Target, a sulfurtransferase TusA family protein from Micrococcales: MSAETPAGTEPSATGERVLLDNRRIPCAVGLIKAARTIADLESGTVLEIWSRDRFAPMEIPIWAERDGHLATALGRRGRWPTGYYVFEVVKDALPG

Starting antibody Fv, with VH and VL each numbered sequentially: VH: QVQLQQSGAEVKKPGESLKISCKGSGYDFTRYFIGWVRQMPGKGLEWMGIIYPKISATRYSPSFQGQVTISADKSISTAYMQWSSLKASDTAMYYCARAIVEKNKKYYLFIGFGFDIWGQGTMVTVSS VL: DIQMTQSPSTLSASVGDRVTITCRASQSDENYIAWYQQKPGKAPKLLIYQASTLHSGVPSRFSGSESGTEFTLTISSLQPDDFATYYCQQNKAWVATFGQGTKLEIK

Folding the sequences together gives this model.
């Protein structure tokens, strides 16, 4: 189980980019936190999500589209077994 | 008829400011992104940046970050590109284009933009 | 950073020829590729998106394909209207890059 927020990685953006470190929680709980976090952000703000959950590549895009956000994968950081997925979700950026 | 109409050609001197426009008609302007593309005389296409006018979410090519400002006024279906201080090397044709968000087929993740409708271009000439 | 190479830079061909233009990407996964045609003094036109999907109104002699990091635009039987410059475009999500262009000239 990973400890706290990693030092030396991308810091949380003030105002324009916000980090959500979900590496220590399952995707279902992580999505609840993502939804609560993004609700308080201004449209166009970037939410960066870190996850180790193997279902994150499927669940994050589904949640983002349902709520009108635009999600993309930034790939993985680190090596197995401590590696994690990185996603970028832009609030209210889903066209339509 | 879906159209992007750009403002007319500009002749400027180095150091002057400039704002050019791109007006969409025939479609819901707030449902699509607008990209900007530069073409220097005799050269290829260069992507400069993109905006979603509904929320003014903007991204710039690393090569153009800090060099131009992209903006939009959704109430008049218009996107803009603006220079605070033009250089002779800014001499080029500038296109706006409607961008369609594309998603992969596996998980429907956002992967890029297709530019399906293009403006006619705005020629900008910067010389002493 | 997206790195790609479009080739050839110039291609001479005759009406009726089959021609192929290539873009190579530096990475093999989740590449978005589009192809555009541009005639002198005109804005580009979208031909192909998502590597192989033909844009509405584009003649069926145009096709696109991919194999690994290689992406191709093919014109099966060249027509007079097809002499133009062609560009590929690759994205990594928010960042787009155009290829250098291929000028298709009459032989």

All structures and effects on binding described here are computed, not measured.

Round 1 tries VL N31Y, and predicted affinity decreases sharply. This CDR-L1 asparagine has no stable contact with the target, yet with tyrosine in its place the model cannot dock the antibody reliably. The contacts do not explain the loss, and the starting design remains the parent sequence.

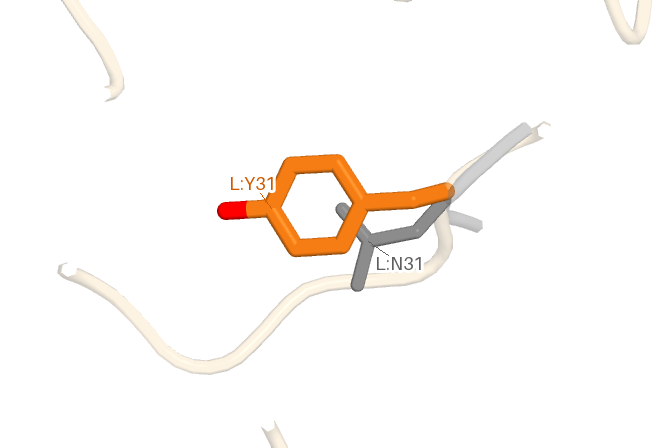
VL N31Y on the parent's pose, with no target residue near enough to draw; close-ups show the old side chain in gray, the new one in orange and target residues in blue. These views use one predicted model apiece and draw its polar contacts as dashes; the text goes by what most predictions agree on, which may be fewer bonds.

Round 2 combines VH R59F + VH L109V, and the variant is predicted to bind far worse. In the parent sequence, R59 in CDR-H2 forms a salt bridge with target E88, while L109 in CDR-H3 rests against target P61, A71, T72 and A73. The variant has no dependable binding mode. Removing the charge and shortening the leucine could each contribute, and neither mutation is kept.

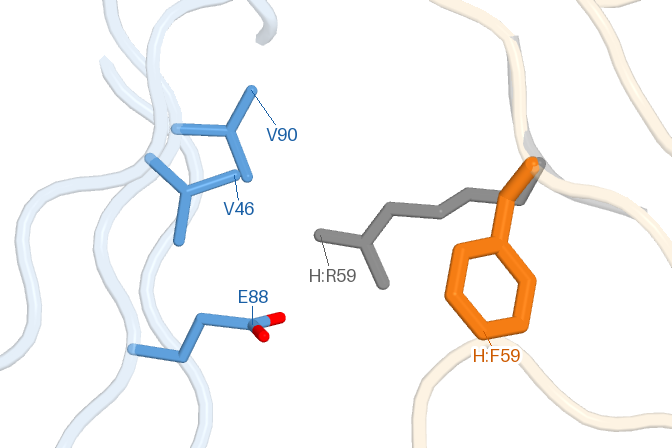
VH R59F on the parent's pose, beside target V46, E88 and V90.

In round 3, VL A93L lowers predicted affinity. The CDR-L3 alanine sits against target T72, whereas the leucine meets target L74. Its neighbor VL W94 also loses a hydrogen bond to target E88 and its contact with target V90. A small residue here probably leaves the tryptophan room to settle, and the alanine stays.

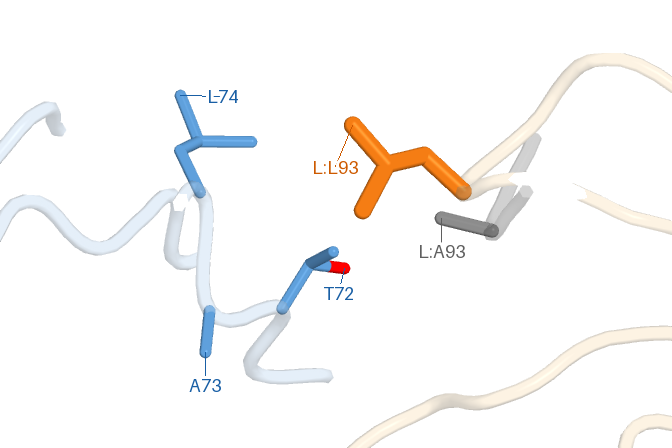
VL A93L in the variant's pose, with target T72, A73 and L74.

Round 4 introduces VH F110G, which the model finds much less likely to bind. F110 in CDR-H3 lies against L70 and T72 on a target strand, and its backbone hydrogen-bonds to target T72 and the backbone of target A71. With glycine, no convincing complex forms. Glycine removes the nonpolar surface and may also loosen the backbone that pairs with the strand.

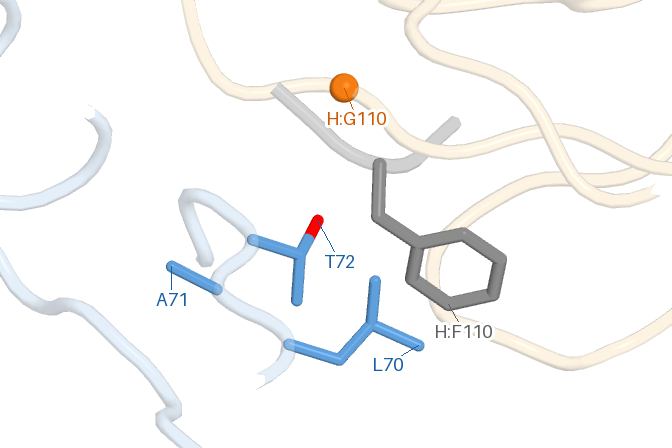
VH F110G on the parent's pose, against target L70, A71 and T72.

Round 5 tests VH F110N, and predicted affinity is again far lower. The model cannot place this variant with confidence either. Asparagine is less flexible than glycine, so flexibility alone is unlikely to explain both results. Their shared feature is the loss of a large hydrophobic ring over target L70 and T72, and F110 is retained.

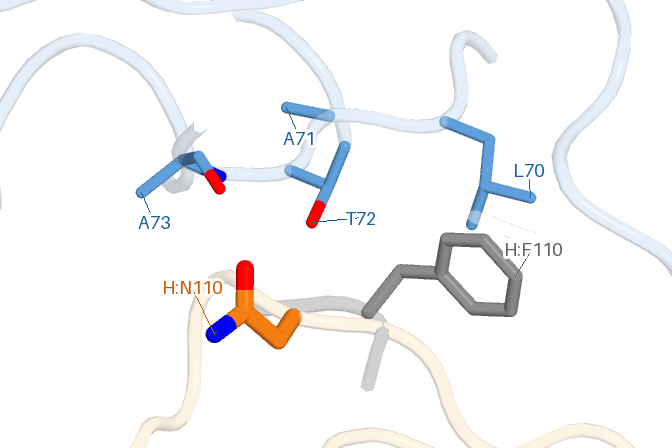
VH F110N on the parent's pose, with target L70, A71, T72 and A73.

With VH F33L + VH Y52D in round 6, predicted affinity decreases steeply. F33 in CDR-H1 and Y52 in CDR-H2 both press on P95 in the target's C-terminal tail, and Y52 also touches target A93. Aromatic faces suit the ring of a proline, so removing both may be why the variant's position is uncertain. This round cannot divide the loss between the mutations, and both are dropped.

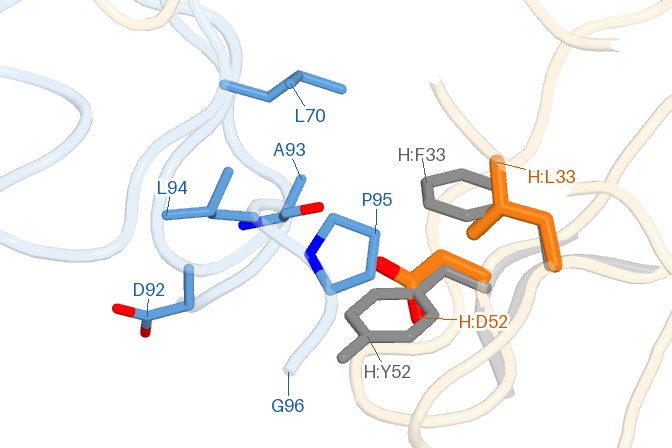
VH F33L + VH Y52D on the parent's pose, near target L70 and D92 through G96.

Round 7 makes VH R59Y, which is predicted to bind worse. The arginine lies near the like-charged target R17 but pairs with target E88, and the tyrosine variant yields no reliable pose. In this parent sequence, the salt bridge may be worth more than any relief from repulsion, or a rigid ring may simply fit poorly.

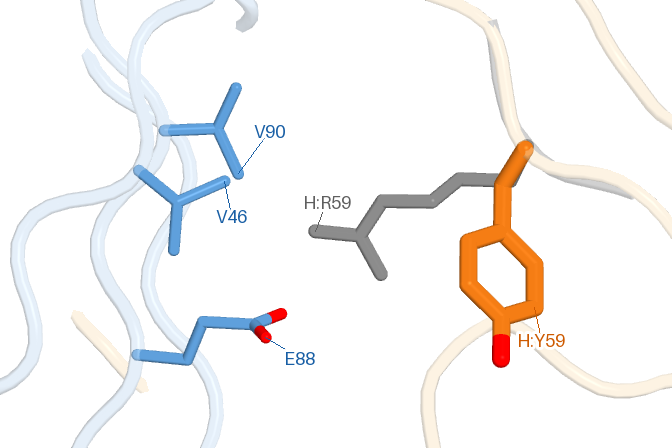
VH R59Y on the parent's pose, beside target V46, E88 and V90.

Round 8 brings in VH I55D, and the design is far less likely to bind, by the model. I55 in CDR-H2 nestles against target loop residues S43, D92 and A93. Aspartate would replace that hydrophobic contact with a negative charge beside target D92. Repulsion is plausible, although there is no trustworthy structure of the variant to confirm it.

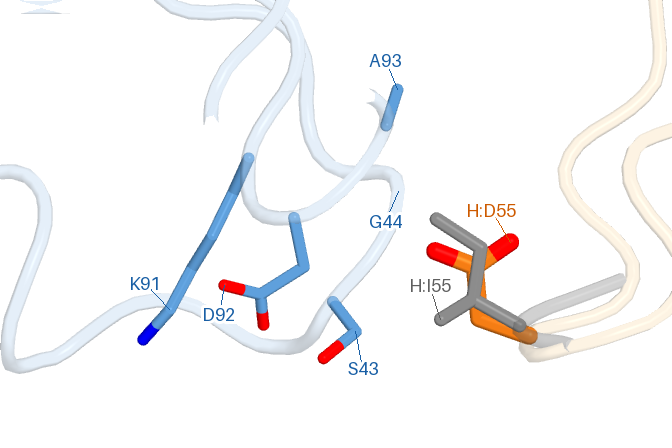
VH I55D on the parent's pose, among target S43, G44, K91, D92 and A93.

Round 9 pairs VH R31F + VH R59F, and predicted affinity is lower. R31 in CDR-H1 touches target G96, but its replacement finds no lasting partner. The antibody docks differently, with VH F59 against target F55 and M58 in place of the salt bridge to target E88. These new hydrophobic contacts belong to a different, less favored arrangement, and the starting design is still the parent sequence.

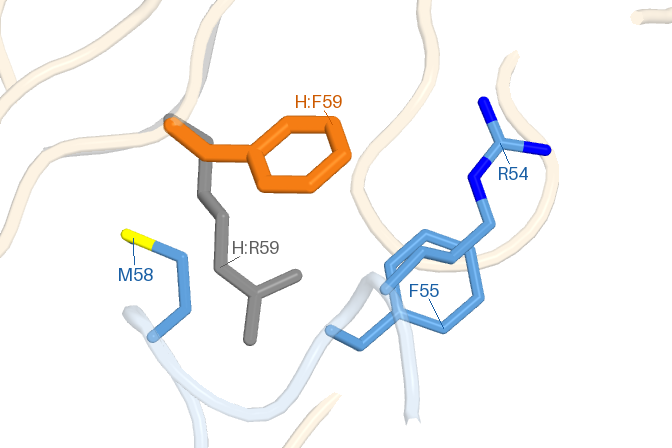
VH R59F in the variant's pose, with target R54, F55 and M58.

Round 10 combines VH A57L + VH N104G, and predicted affinity increases greatly. A57 in CDR-H2 only grazes target G44, while the longer leucine packs against both G44 and the hydrophobic target V90. Position 104 in CDR-H3 has no consistent target contact before or after. Two hydrogen bonds to the target's tail appear, one between the backbones of VH R31 and target G96 and one from VH Y52 to the backbone of target L94. VH R59 is no longer close to target R17, while VL W94 loses its hydrogen bond to target E88.

Better filling by the leucine is the most visible explanation, but glycine could help CDR-H3 adopt a favorable shape, and neither mutation is tested alone. Both are carried forward in the new parent sequence.

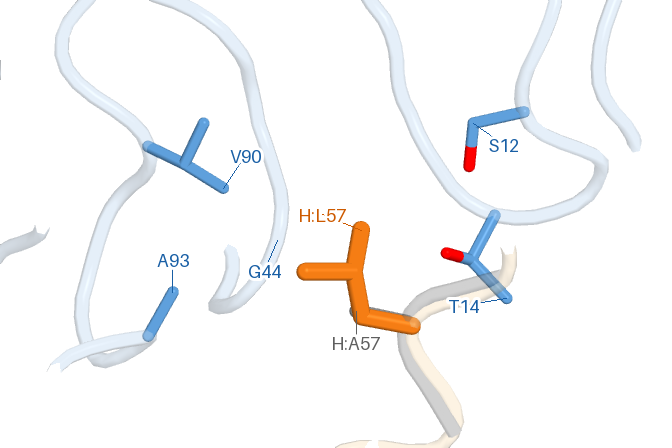
VH A57L in the variant's pose, with target S12, T14, G44, V90 and A93.

In round 11, VH K103S is predicted to bind worse than this new parent sequence. The CDR-H3 lysine forms a salt bridge with E65 on a target helix, and the short, neutral serine holds no contact. Nearby, VH L109 trades target F87 for A73, and the VH F110 backbone loses its hydrogen bond to target T72. The charge pair may therefore also help position the loop, and the lysine stays.

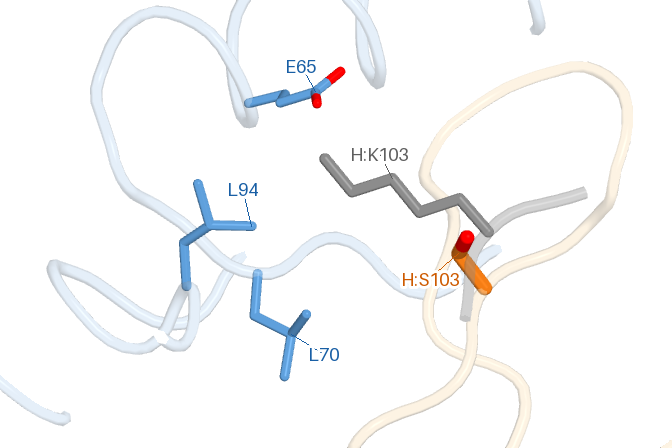
VH K103S with target E65, L70 and L94.

Round 12 tries VH I55L, and predicted affinity is much lower. Where isoleucine meets target S43, D92 and A93, leucine ends up against target P61 in a helix. VH Y52 loses its hydrogen bond to target L94, and VH V101 comes away from target L70. Since leucine matches isoleucine in size and hydrophobicity, this result and round 8 together suggest that the site depends on isoleucine's beta-branched shape as well as its nonpolar character.

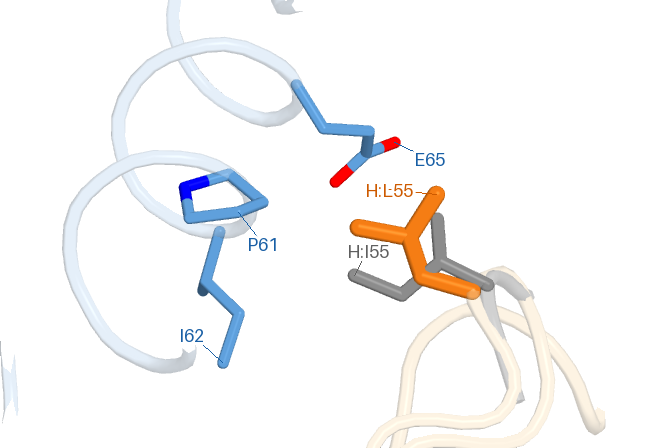
VH I55L in the variant's pose, with target P61, I62 and E65.

VH S56D, in round 13, leaves predicted affinity about the same. The CDR-H2 serine only brushes target T14, and aspartate makes no persistent contact. There seems to be little to gain or lose at this side chain, even though it sits between two residues that pack on the target. The mutation is not adopted.

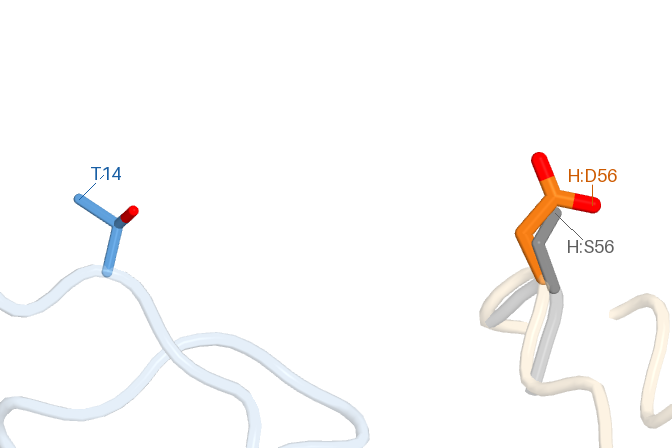
VH S56D near target T14.

Round 14 tests VH Y52F + VH R59I, which the model considers far less likely to bind. In the parent sequence, Y52 lies against target A93 and P95 and hydrogen-bonds to the backbone of target L94, while R59 now rests on target S12. The variant has no well-defined pose. Phenylalanine keeps the ring but lacks the hydroxyl needed for that bond, a possible cause that cannot be separated from the effect of R59I.

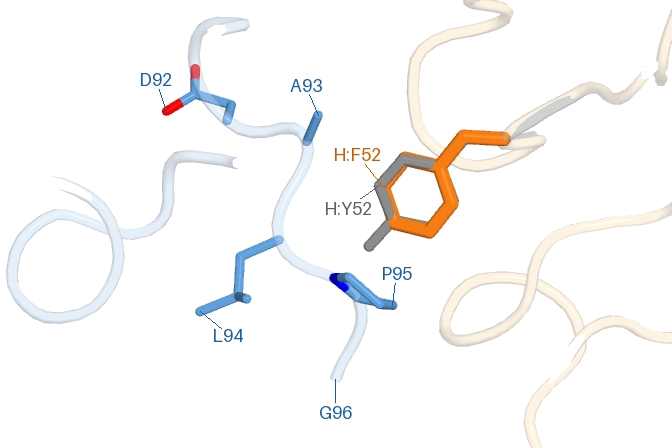
VH Y52F on the parent's pose, beside target D92 through G96.

Round 15 makes VH S56Q, with essentially no change in predicted affinity. Glutamine gives up serine's marginal contact with target T14, although the backbone of VH T58 gains a hydrogen bond to that residue. Position 56 appears tolerant of both polar replacements, and the parent sequence keeps its serine.

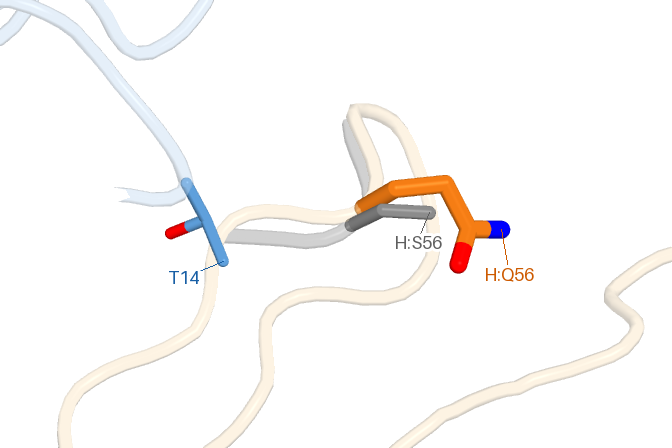
VH S56Q near target T14.

In round 16, VH Y52D + VH T58A brings a large decrease in predicted affinity. T58 in CDR-H2 only skims target A13 and T14, whereas Y52 provides both packing and a hydrogen bond at the target's tail. No reliable complex emerges. The tyrosine is the likelier source of the loss, though the pair alone cannot establish that.

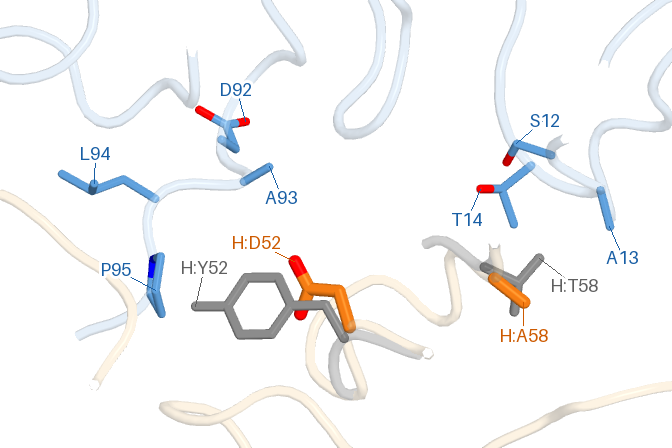
VH Y52D + VH T58A on the parent's pose, with target S12 through T14 and D92 through P95.

Round 17 tests VH Y52D alone, and it is predicted to bind far worse. The model again fails to settle on a pose, so this mutation is enough to cause a loss like that of round 16. Aspartate cannot cover target A93 and P95 as a ring does, is probably too short to reach the backbone of target L94, and may be repelled by target D92. Y52 is retained.

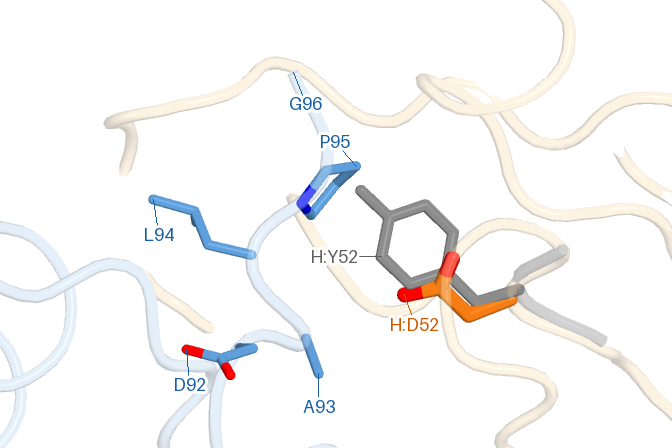
VH Y52D on the parent's pose, beside target D92 through G96.

Round 18 introduces VH Y108R, and predicted affinity increases. The CDR-H3 tyrosine makes only glancing contact with target P61, while arginine forms a salt bridge with target E65, which VH K103 also engages. The gain probably comes from turning an underused position into a second partner for this acidic residue while the other contacts hold. The mutation joins the parent sequence.

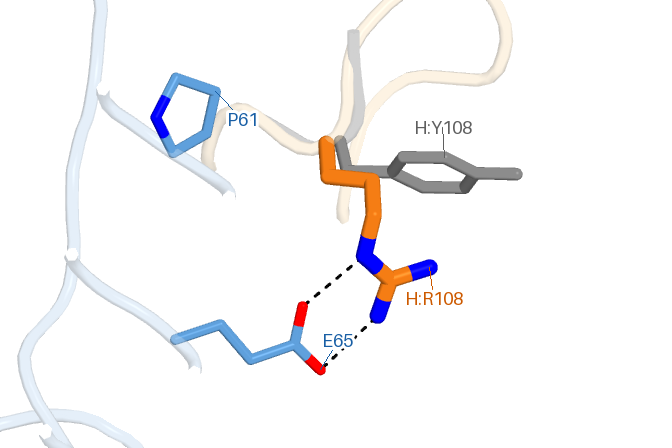
VH Y108R with target P61 and E65.

The best design overall carries VH A57L + VH N104G + VH Y108R and is predicted to bind far better than the start: VH: QVQLQQSGAEVKKPGESLKISCKGSGYDFTRYFIGWVRQMPGKGLEWMGIIYPKISLTRYSPSFQGQVTISADKSISTAYMQWSSLKASDTAMYYCARAIVEKGKKYRLFIGFGFDIWGQGTMVTVSS VL: DIQMTQSPSTLSASVGDRVTITCRASQSDENYIAWYQQKPGKAPKLLIYQASTLHSGVPSRFSGSESGTEFTLTISSLQPDDFATYYCQQNKAWVATFGQGTKLEIK

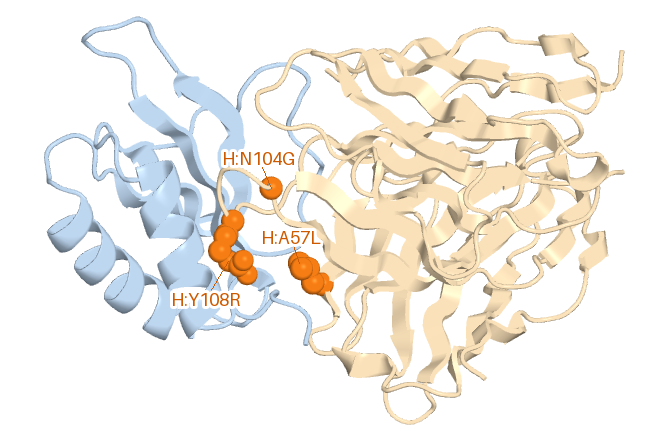
The whole final complex, with the target in pale blue, the binder in pale orange and the side chains that differ from the start as orange spheres.

The predictions favor a binder that holds the target's tail, strands and helix together. At the tail, they favor aromatic residues at VH 33 and 52 around target P95, with Y52 bonding to the backbone of target L94 and VH R31 to target G96. Isoleucine is preferred at VH 55, against target S43, D92 and A93.

On the strands, the modelled interface is largely hydrophobic. VH F110 covers target L70 and T72 and pairs its backbone with target A71, supported by VH V101, VH L109 and VL W94, with a small residue at VL 93. VH L57 adds packing on target V90 and is best kept with VH G104, since their predicted benefit is only seen together. At the helix, VH Y107 lies on target P57 and M58, and long, positively charged side chains at VH 103 and 108 are favored for target E65.

The predictions argue against aspartate at VH 52 or 55, even the conservative leucine at VH 55, small or polar residues at VH 110, added bulk at VL 93 and tyrosine at VL 31. Every variant replacing VH R59 also has lower predicted affinity, although only tyrosine is tested alone. VH 56 accepts polar changes, but without predicted gain.